Interviewer: What is the target?

Designer: The biotin carboxyl carrier protein of acetyl-CoA carboxylase, possibly just one domain of it. The site spans strands and loops, mixing acidic side chains with prolines and small nonpolar residues.

Interviewer: The target sequence is MPRHEVVSPIPGVFYRRPDPDSPAFAEDGSTVTDDQTVGLVEVMKSFHQIQAGASGTLVEFLVGDEDEVDAGQPVAVVEIG

The starting antibody Fv, numbered sequentially along each chain, is VH: QVQLQQSDAELVKPGASVKISCKASGYKRTSNYMHWAKQKPEQGLEWIGYILPKKDYLKYNEKFKGKATLTADKSSSTAYMQLNSLTSEDSAVYFCKRGFRGHWGQGTTLTVSS VL: DIQMTQSPASLSVSVGETVTITCRASENIGNYLAWYQQKQGKSPQLLVYAASILADGVPSRFSGSGSGTQYSLKINSLQSEDFGSYYCQHTYPGQWTFGGGTRLEIK

The predicted pose of the binder on its target:
Amino acid sequence: MPRHEVVSPIPGVFYRRPDPDSPAFAEDGSTVTDDQTVGLVEVMKSFHQIQAGASGTLVEFLVGDEDEVDAGQPVAVVEIG
Amino acid sequence: QVQLQQSDAELVKPGASVKISCKASGYKRTSNYMHWAKQKPEQGLEWIGYILPKKDYLKYNEKFKGKATLTADKSSSTAYMQLNSLTSEDSAVYFCKRGFRGHWGQGTTLTVSS
Amino acid sequence: DIQMTQSPASLSVSVGETVTITCRASENIGNYLAWYQQKQGKSPQLLVYAASILADGVPSRFSGSGSGTQYSLKINSLQSEDFGSYYCQHTYPGQWTFGGGTRLEIK
Repeated sequence: MPRHEVVSPIPGVFYRRPDPDSPAFAEDGSTVTDDQTVGLVEVMKSFHQIQAGASGTLVEFLVGDEDEVDAGQPVAVVEIG
Repeated sequence: QVQLQQSDAELVKPGASVKISCKASGYKRTSNYMHWAKQKPEQGLEWIGYILPKKDYLKYNEKFKGKATLTADKSSSTAYMQLNSLTSEDSAVYFCKRGFRGHWGQGTTLTVSS
Repeated sequence: DIQMTQSPASLSVSVGETVTITCRASENIGNYLAWYQQKQGKSPQLLVYAASILADGVPSRFSGSGSGTQYSLKINSLQSEDFGSYYCQHTYPGQWTFGGGTRLEIK
């Protein structure tokens, strides 16, 4: 089972949803496509979307809302296929 | 005050195992990636791997699979690296590091001597 | 695996000079690059992350630049405390590789 690490492209604060009143972009166990947004990272009031980067099953998120993340840090795992 | 405190230097014989500890203190958030690196005087720094204790998620540099085993004790905020089947090539300073922008431990010198 | 080639391996310069250290990656690393300073007998300390962002407390005489496969650390107007070793590191997904290091010595 090949696995793909979804990483943050920049350091910042991670969010699972576009705003507090919205559902999460994706849930654990859901099917995702490679260009699907699965999270956001905020730096200096700017937001950057985090795409899945592979099509398959999003196995789990490794971080949660308001967690600090670094550039290149894995935030979720996708099982390809 | 934020700290990563590593265990003391070790002098061991070839073939033995050693377990190096890295205790985090003073952090408001207790869960983050703990990285490990090796430094020999003339060879620079090598990444060994990381562990995310909260999720039991870890990854190794392929070079260190079978040599290093990463574990953590979530209740004590302590990460561990065990090195097996030691040879003189394992003599180095080993560092732990919390996350990308976090602190480095002070280093643990391992000397493997016959 | 992504290889990191850091140059020069060592450099002898005087206080007040400007120095450029380079790292070349074997593949595009998407600005997943950090620079560290390490003084003898001490742990490495972060200088630059995401290729160009200075870490907290780092003097403005340091700057990082580059993209794709070519990255540089520039030190303007060297101070006596800047001598030591410098390392780049990429954190591109799946691999975290250091460059071979640059020893910066007083001329």

How should I read the results?

Designer: Every structure and outcome here is a model's prediction, untested by experiment.

Interviewer: What happens with heavy-chain Y33R+Y50D+R101K?

Designer: Y33 lies against target Q73 and P74, hydrogen-bonding to the latter's backbone. Y50 touches P74 and hydrogen-bonds to target E5, while R101 forms a salt bridge with target D70. The candidate is predicted to bind far worse, with no reliable placement. Aspartate near E5 may be repelled, though the substitutions aren't separable.

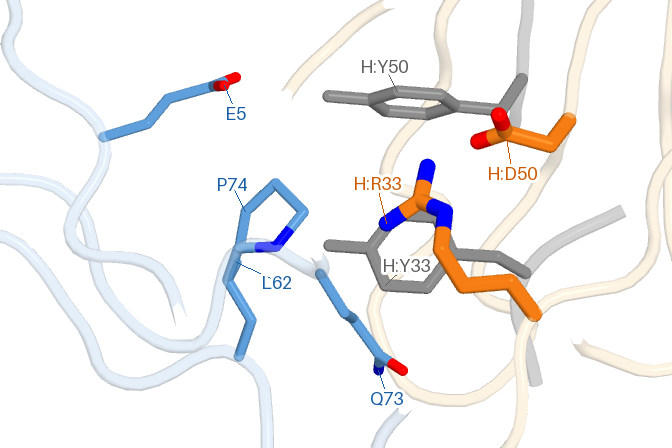
Heavy-chain Y33R+Y50D near target E5, Q73 and P74, with old side chains gray, new ones orange and target residues blue. Here and below, any dashes link polar atoms that lie close in one sampled model; the text follows the consensus of the predictions, so the two can differ.

Interviewer: And heavy-chain Y33R+K55S+R101Y?

Designer: Besides Y33 and R101, this replaces K55, which rests on target L62. It's a large predicted loss, and the pose is uncertain. Giving up a ring and a salt bridge together may cost too much.

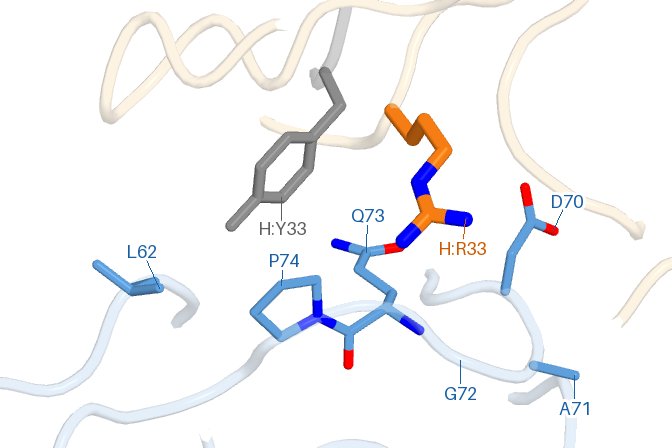
Heavy-chain Y33R near target Q73 and P74.

Interviewer: Heavy-chain S31K+R101Q?

Designer: S31 has no lasting contact, and R101 pairs with target D70. This is a far poorer predicted binder. Without a dependable pose, I can't tell which substitution is responsible.

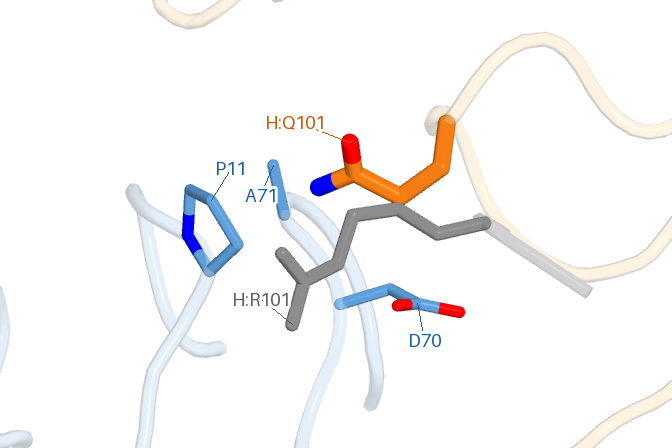
Heavy-chain R101Q beside target P11, D70 and A71.

Interviewer: What about heavy-chain F100K+R101K with light-chain T91H?

Designer: F100, like R101, sits against target D70, and its backbone hydrogen-bonds there. T91 bonds to target A71's backbone. The candidate is much less likely to bind, by the model, and its placement is unresolved. Lysine may be a poor stand-in for the ring.

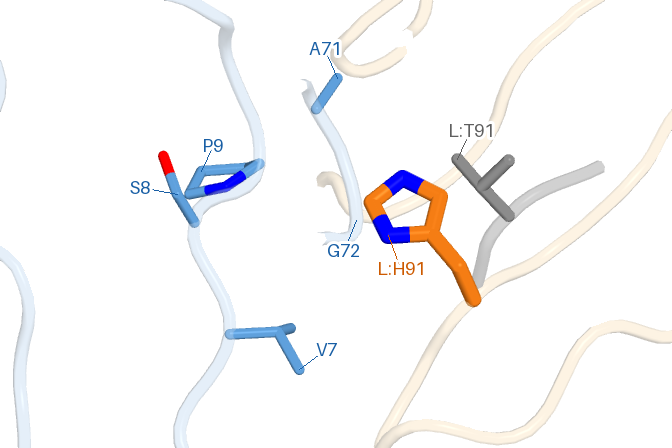
Light-chain T91H near target A71 and G72.

Interviewer: Light-chain G94I alone?

Designer: G94, in CDR-L3, only grazes target E5. The result is a predicted loss, with no trustworthy pose. The loop may need glycine's flexibility or small size.

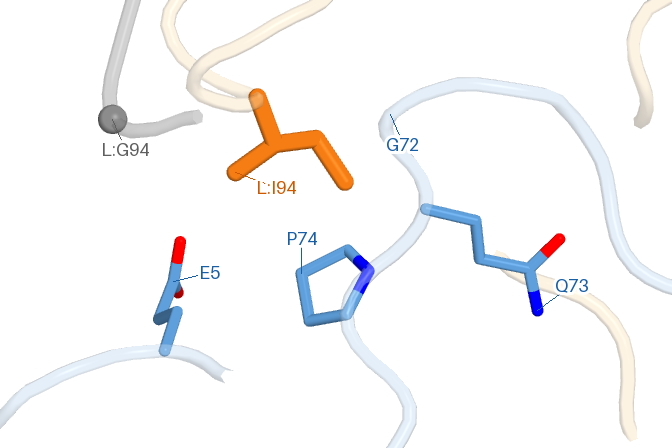
Light-chain G94I, laid onto the earlier design's pose, near target E5 and P74.

Interviewer: Heavy-chain Y57F with light-chain G94N?

Designer: Y57 hydrogen-bonds to target E5 and covers L62 and V77, while G94 skims E5. This is predicted to bind far worse, and doesn't settle into a clear pose. Phenylalanine lacks the bonding hydroxyl, but replacing glycine could also contribute.

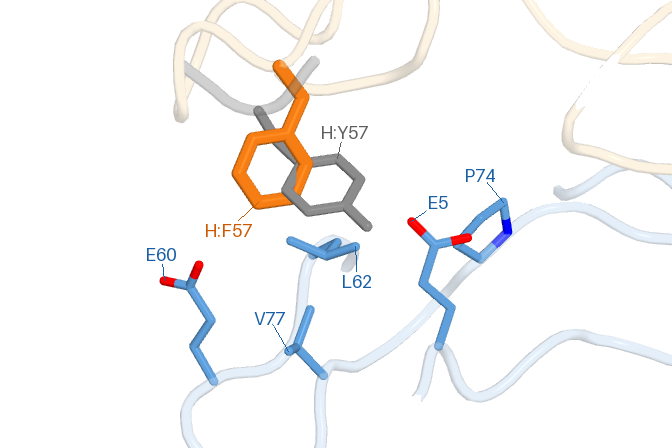
Heavy-chain Y57F among target E5, L62 and V77.

Interviewer: Heavy-chain Y50N with light-chain Y32I?

Designer: Y50 meets target E5 and P74, and Y32 lies across target V7, P9 and G72. It's a poorer predicted binder whose position is doubtful. Asparagine may be too short to reach E5.

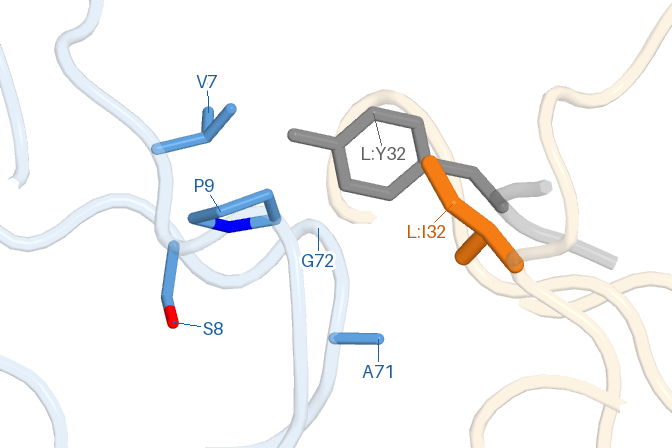
Light-chain Y32I near target V7, P9 and G72.

Interviewer: Heavy-chain Y33A+F100H with light-chain Y32R?

Designer: Those three rings cover target P74, D70 and P9, respectively. The predicted loss is large, with no convincing pose, perhaps because so much nonpolar surface goes. The starting design remains the best design so far.

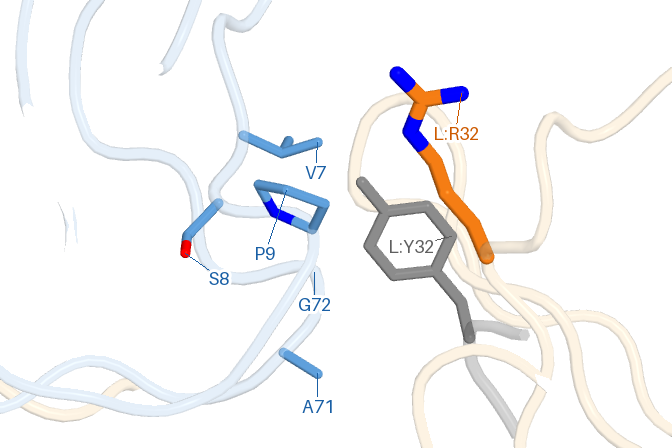
Light-chain Y32R by target V7, P9 and G72.

Interviewer: Heavy-chain Y33F+R101Q with light-chain Y32L?

Designer: Y33 meets target Q73 and P74, R101 bridges to D70, and Y32 spans V7, P9 and G72. This candidate is predicted to bind better and becomes the best design so far.

F33 keeps both neighbors without the backbone bond, Q101 hydrogen-bonds to D70, and L32 retains P9 and G72. Heavy-chain F100 gains target G72, Q73 and P74, while heavy-chain R29 loses its bond to target E66 and Y50 leaves P74. Closer packing around F100 may explain the gain. R101Q also appeared in a losing candidate, so its context seems to matter.

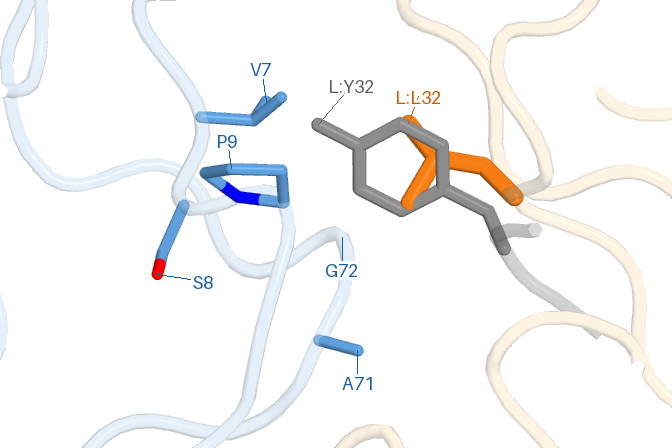
Light-chain Y32L beside target V7, P9 and G72.

Interviewer: On that background, heavy-chain Y50F with light-chain Y49N+T91I?

Designer: Y50 bonds to target E5, framework Y49 rests on target P11, and T91 now just brushes target G72. The model makes this less likely to bind. N49 keeps P11 and bonds to D70, I91 touches A71, and new salt bridges appear elsewhere. However, F50 loses E5, and heavy-chain F100 shifts from D70 and G72 toward P11. Those losses probably outweigh the additions.

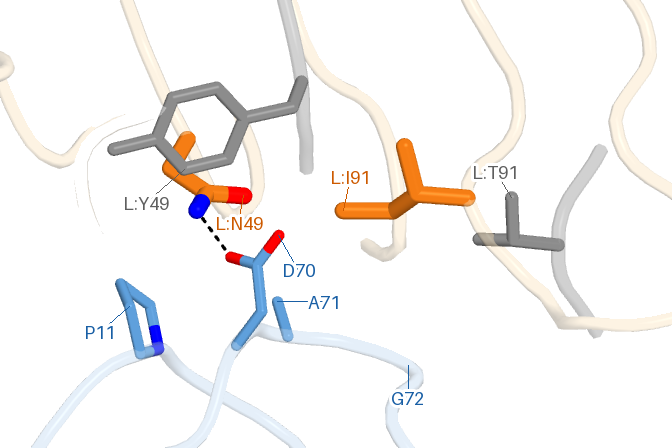
Light-chain Y49N+T91I near target P11, D70 and A71.

Interviewer: Heavy-chain F100I with light-chain P93L?

Designer: F100 covers target D70 and G72 through P74, and P93 touches target V7. It's a large predicted loss, without a credible pose. The flat ring, the rigid proline or both may be needed.

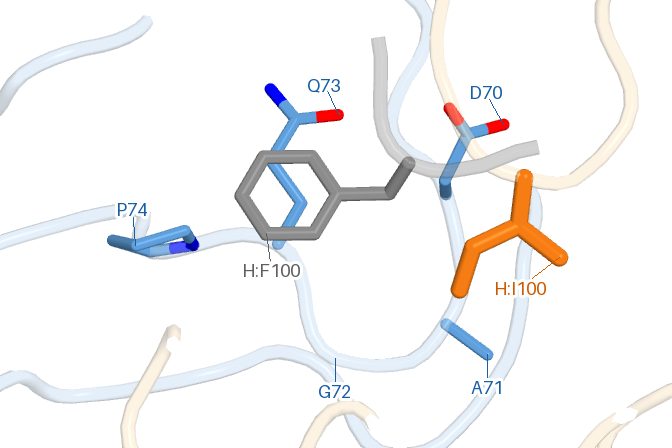
Heavy-chain F100I by target D70, G72, Q73 and P74.

Interviewer: Light-chain W96Y?

Designer: W96 makes no consistent target contact. The substitution brings a predicted gain and is carried forward. Y96 only brushes target E5 and P74, so contacts hardly explain it. Perhaps the smaller ring lets neighboring loops sit better.

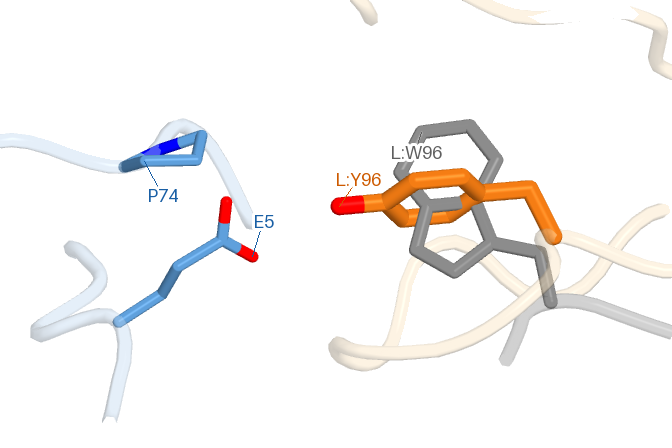
Light-chain W96Y near target E5 and P74.

Interviewer: Heavy-chain F100W+Q101N with light-chain P93I?

Designer: F100 lies on target D70, Q73 and P74, Q101 bonds to D70 and A71's backbone, and P93 meets V7. This is predicted to bind far worse, leaving the placement uncertain. A larger ring and shorter amide may spoil CDR-H3's fit, though losing proline could matter too.

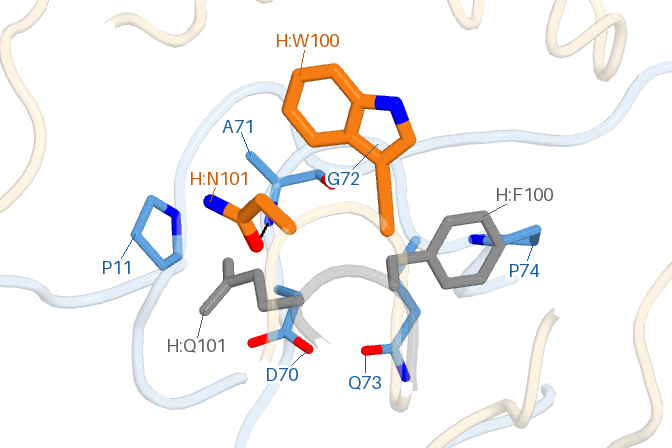
Heavy-chain F100W+Q101N near target D70, A71, Q73 and P74.

Interviewer: Heavy-chain Q101L with light-chain L32W?

Designer: Q101 has those same hydrogen bonds, and L32 touches target P9, A71 and G72. The candidate is a much poorer predicted binder. W32 trades A71 for V7, while L101 still touches D70 but makes no hydrogen bonds. Leaving that carboxylate against a nonpolar side chain is a plausible cost, as is tryptophan's bulk.

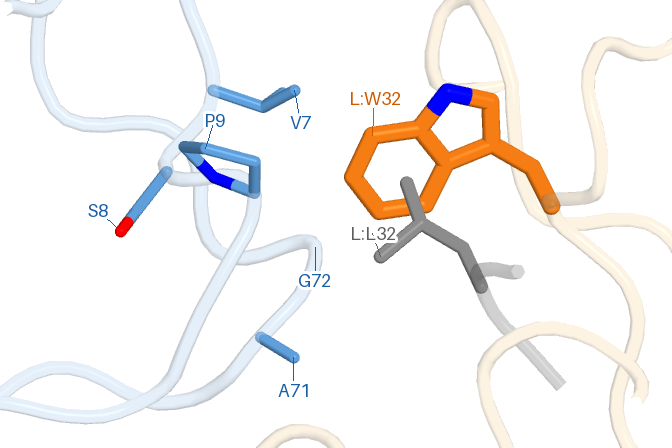
Light-chain L32W near target V7, P9, A71 and G72.

Interviewer: Heavy-chain N32K with light-chain T91L?

Designer: Both contacts are faint: N32 with target Q73, and T91 with target A71 and G72. This is a better predicted binder, so both substitutions stay. K32 forms a salt bridge with D70, while L91 only grazes G72. The charge pair is the likelier reason, although neither substitution appears alone.

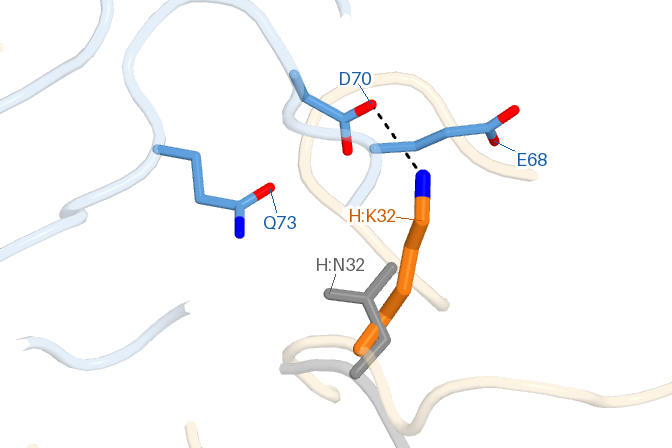
Heavy-chain N32K near target E68, D70 and Q73.

Interviewer: Which design is best overall?

Designer: That one, combining heavy-chain N32K+Y33F+R101Q with light-chain Y32L+T91L+W96Y. It is predicted to bind far better than the start, with a confidently modelled interface.

Its sequence is VH: QVQLQQSDAELVKPGASVKISCKASGYKRTSKFMHWAKQKPEQGLEWIGYILPKKDYLKYNEKFKGKATLTADKSSSTAYMQLNSLTSEDSAVYFCKRGFQGHWGQGTTLTVSS VL: DIQMTQSPASLSVSVGETVTITCRASENIGNLLAWYQQKQGKSPQLLVYAASILADGVPSRFSGSGSGTQYSLKINSLQSEDFGSYYCQHLYPGQYTFGGGTRLEIK

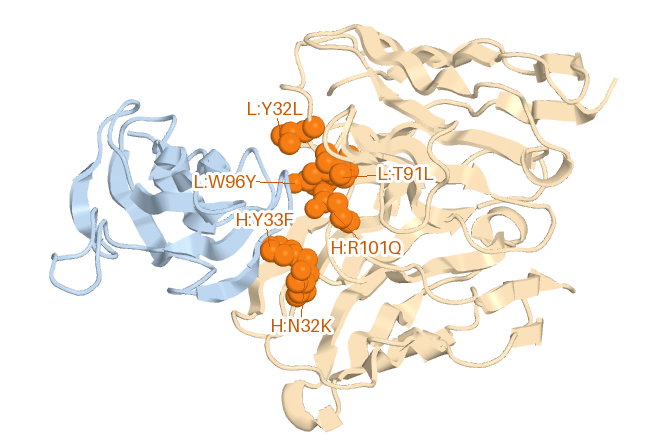
The final complex, with the target pale blue, the binder pale orange and side chains differing from the start as orange spheres.

Interviewer: So what does this target want?

Designer: The predictions favor positive or hydrogen-bonding partners for its acids. Heavy-chain K32 and Q101 flank target D70, K54 pairs with D67, and Y50, Y57 and K59 surround E5.

Between those charges, they favor well-fitted nonpolar surfaces: heavy-chain F33 and F100 over target Q73 and P74, heavy-chain L52 and Y57 on L62, and light-chain L32, Y49 and P93 on P9, P11 and V7. Light-chain 96 does better as tyrosine than tryptophan.

They argue against replacing light-chain G94. More tentatively, since those substitutions come in groups, avoid removing the hydroxyls facing E5, replacing heavy-chain F100 or light-chain P93, or making heavy-chain 101 nonpolar.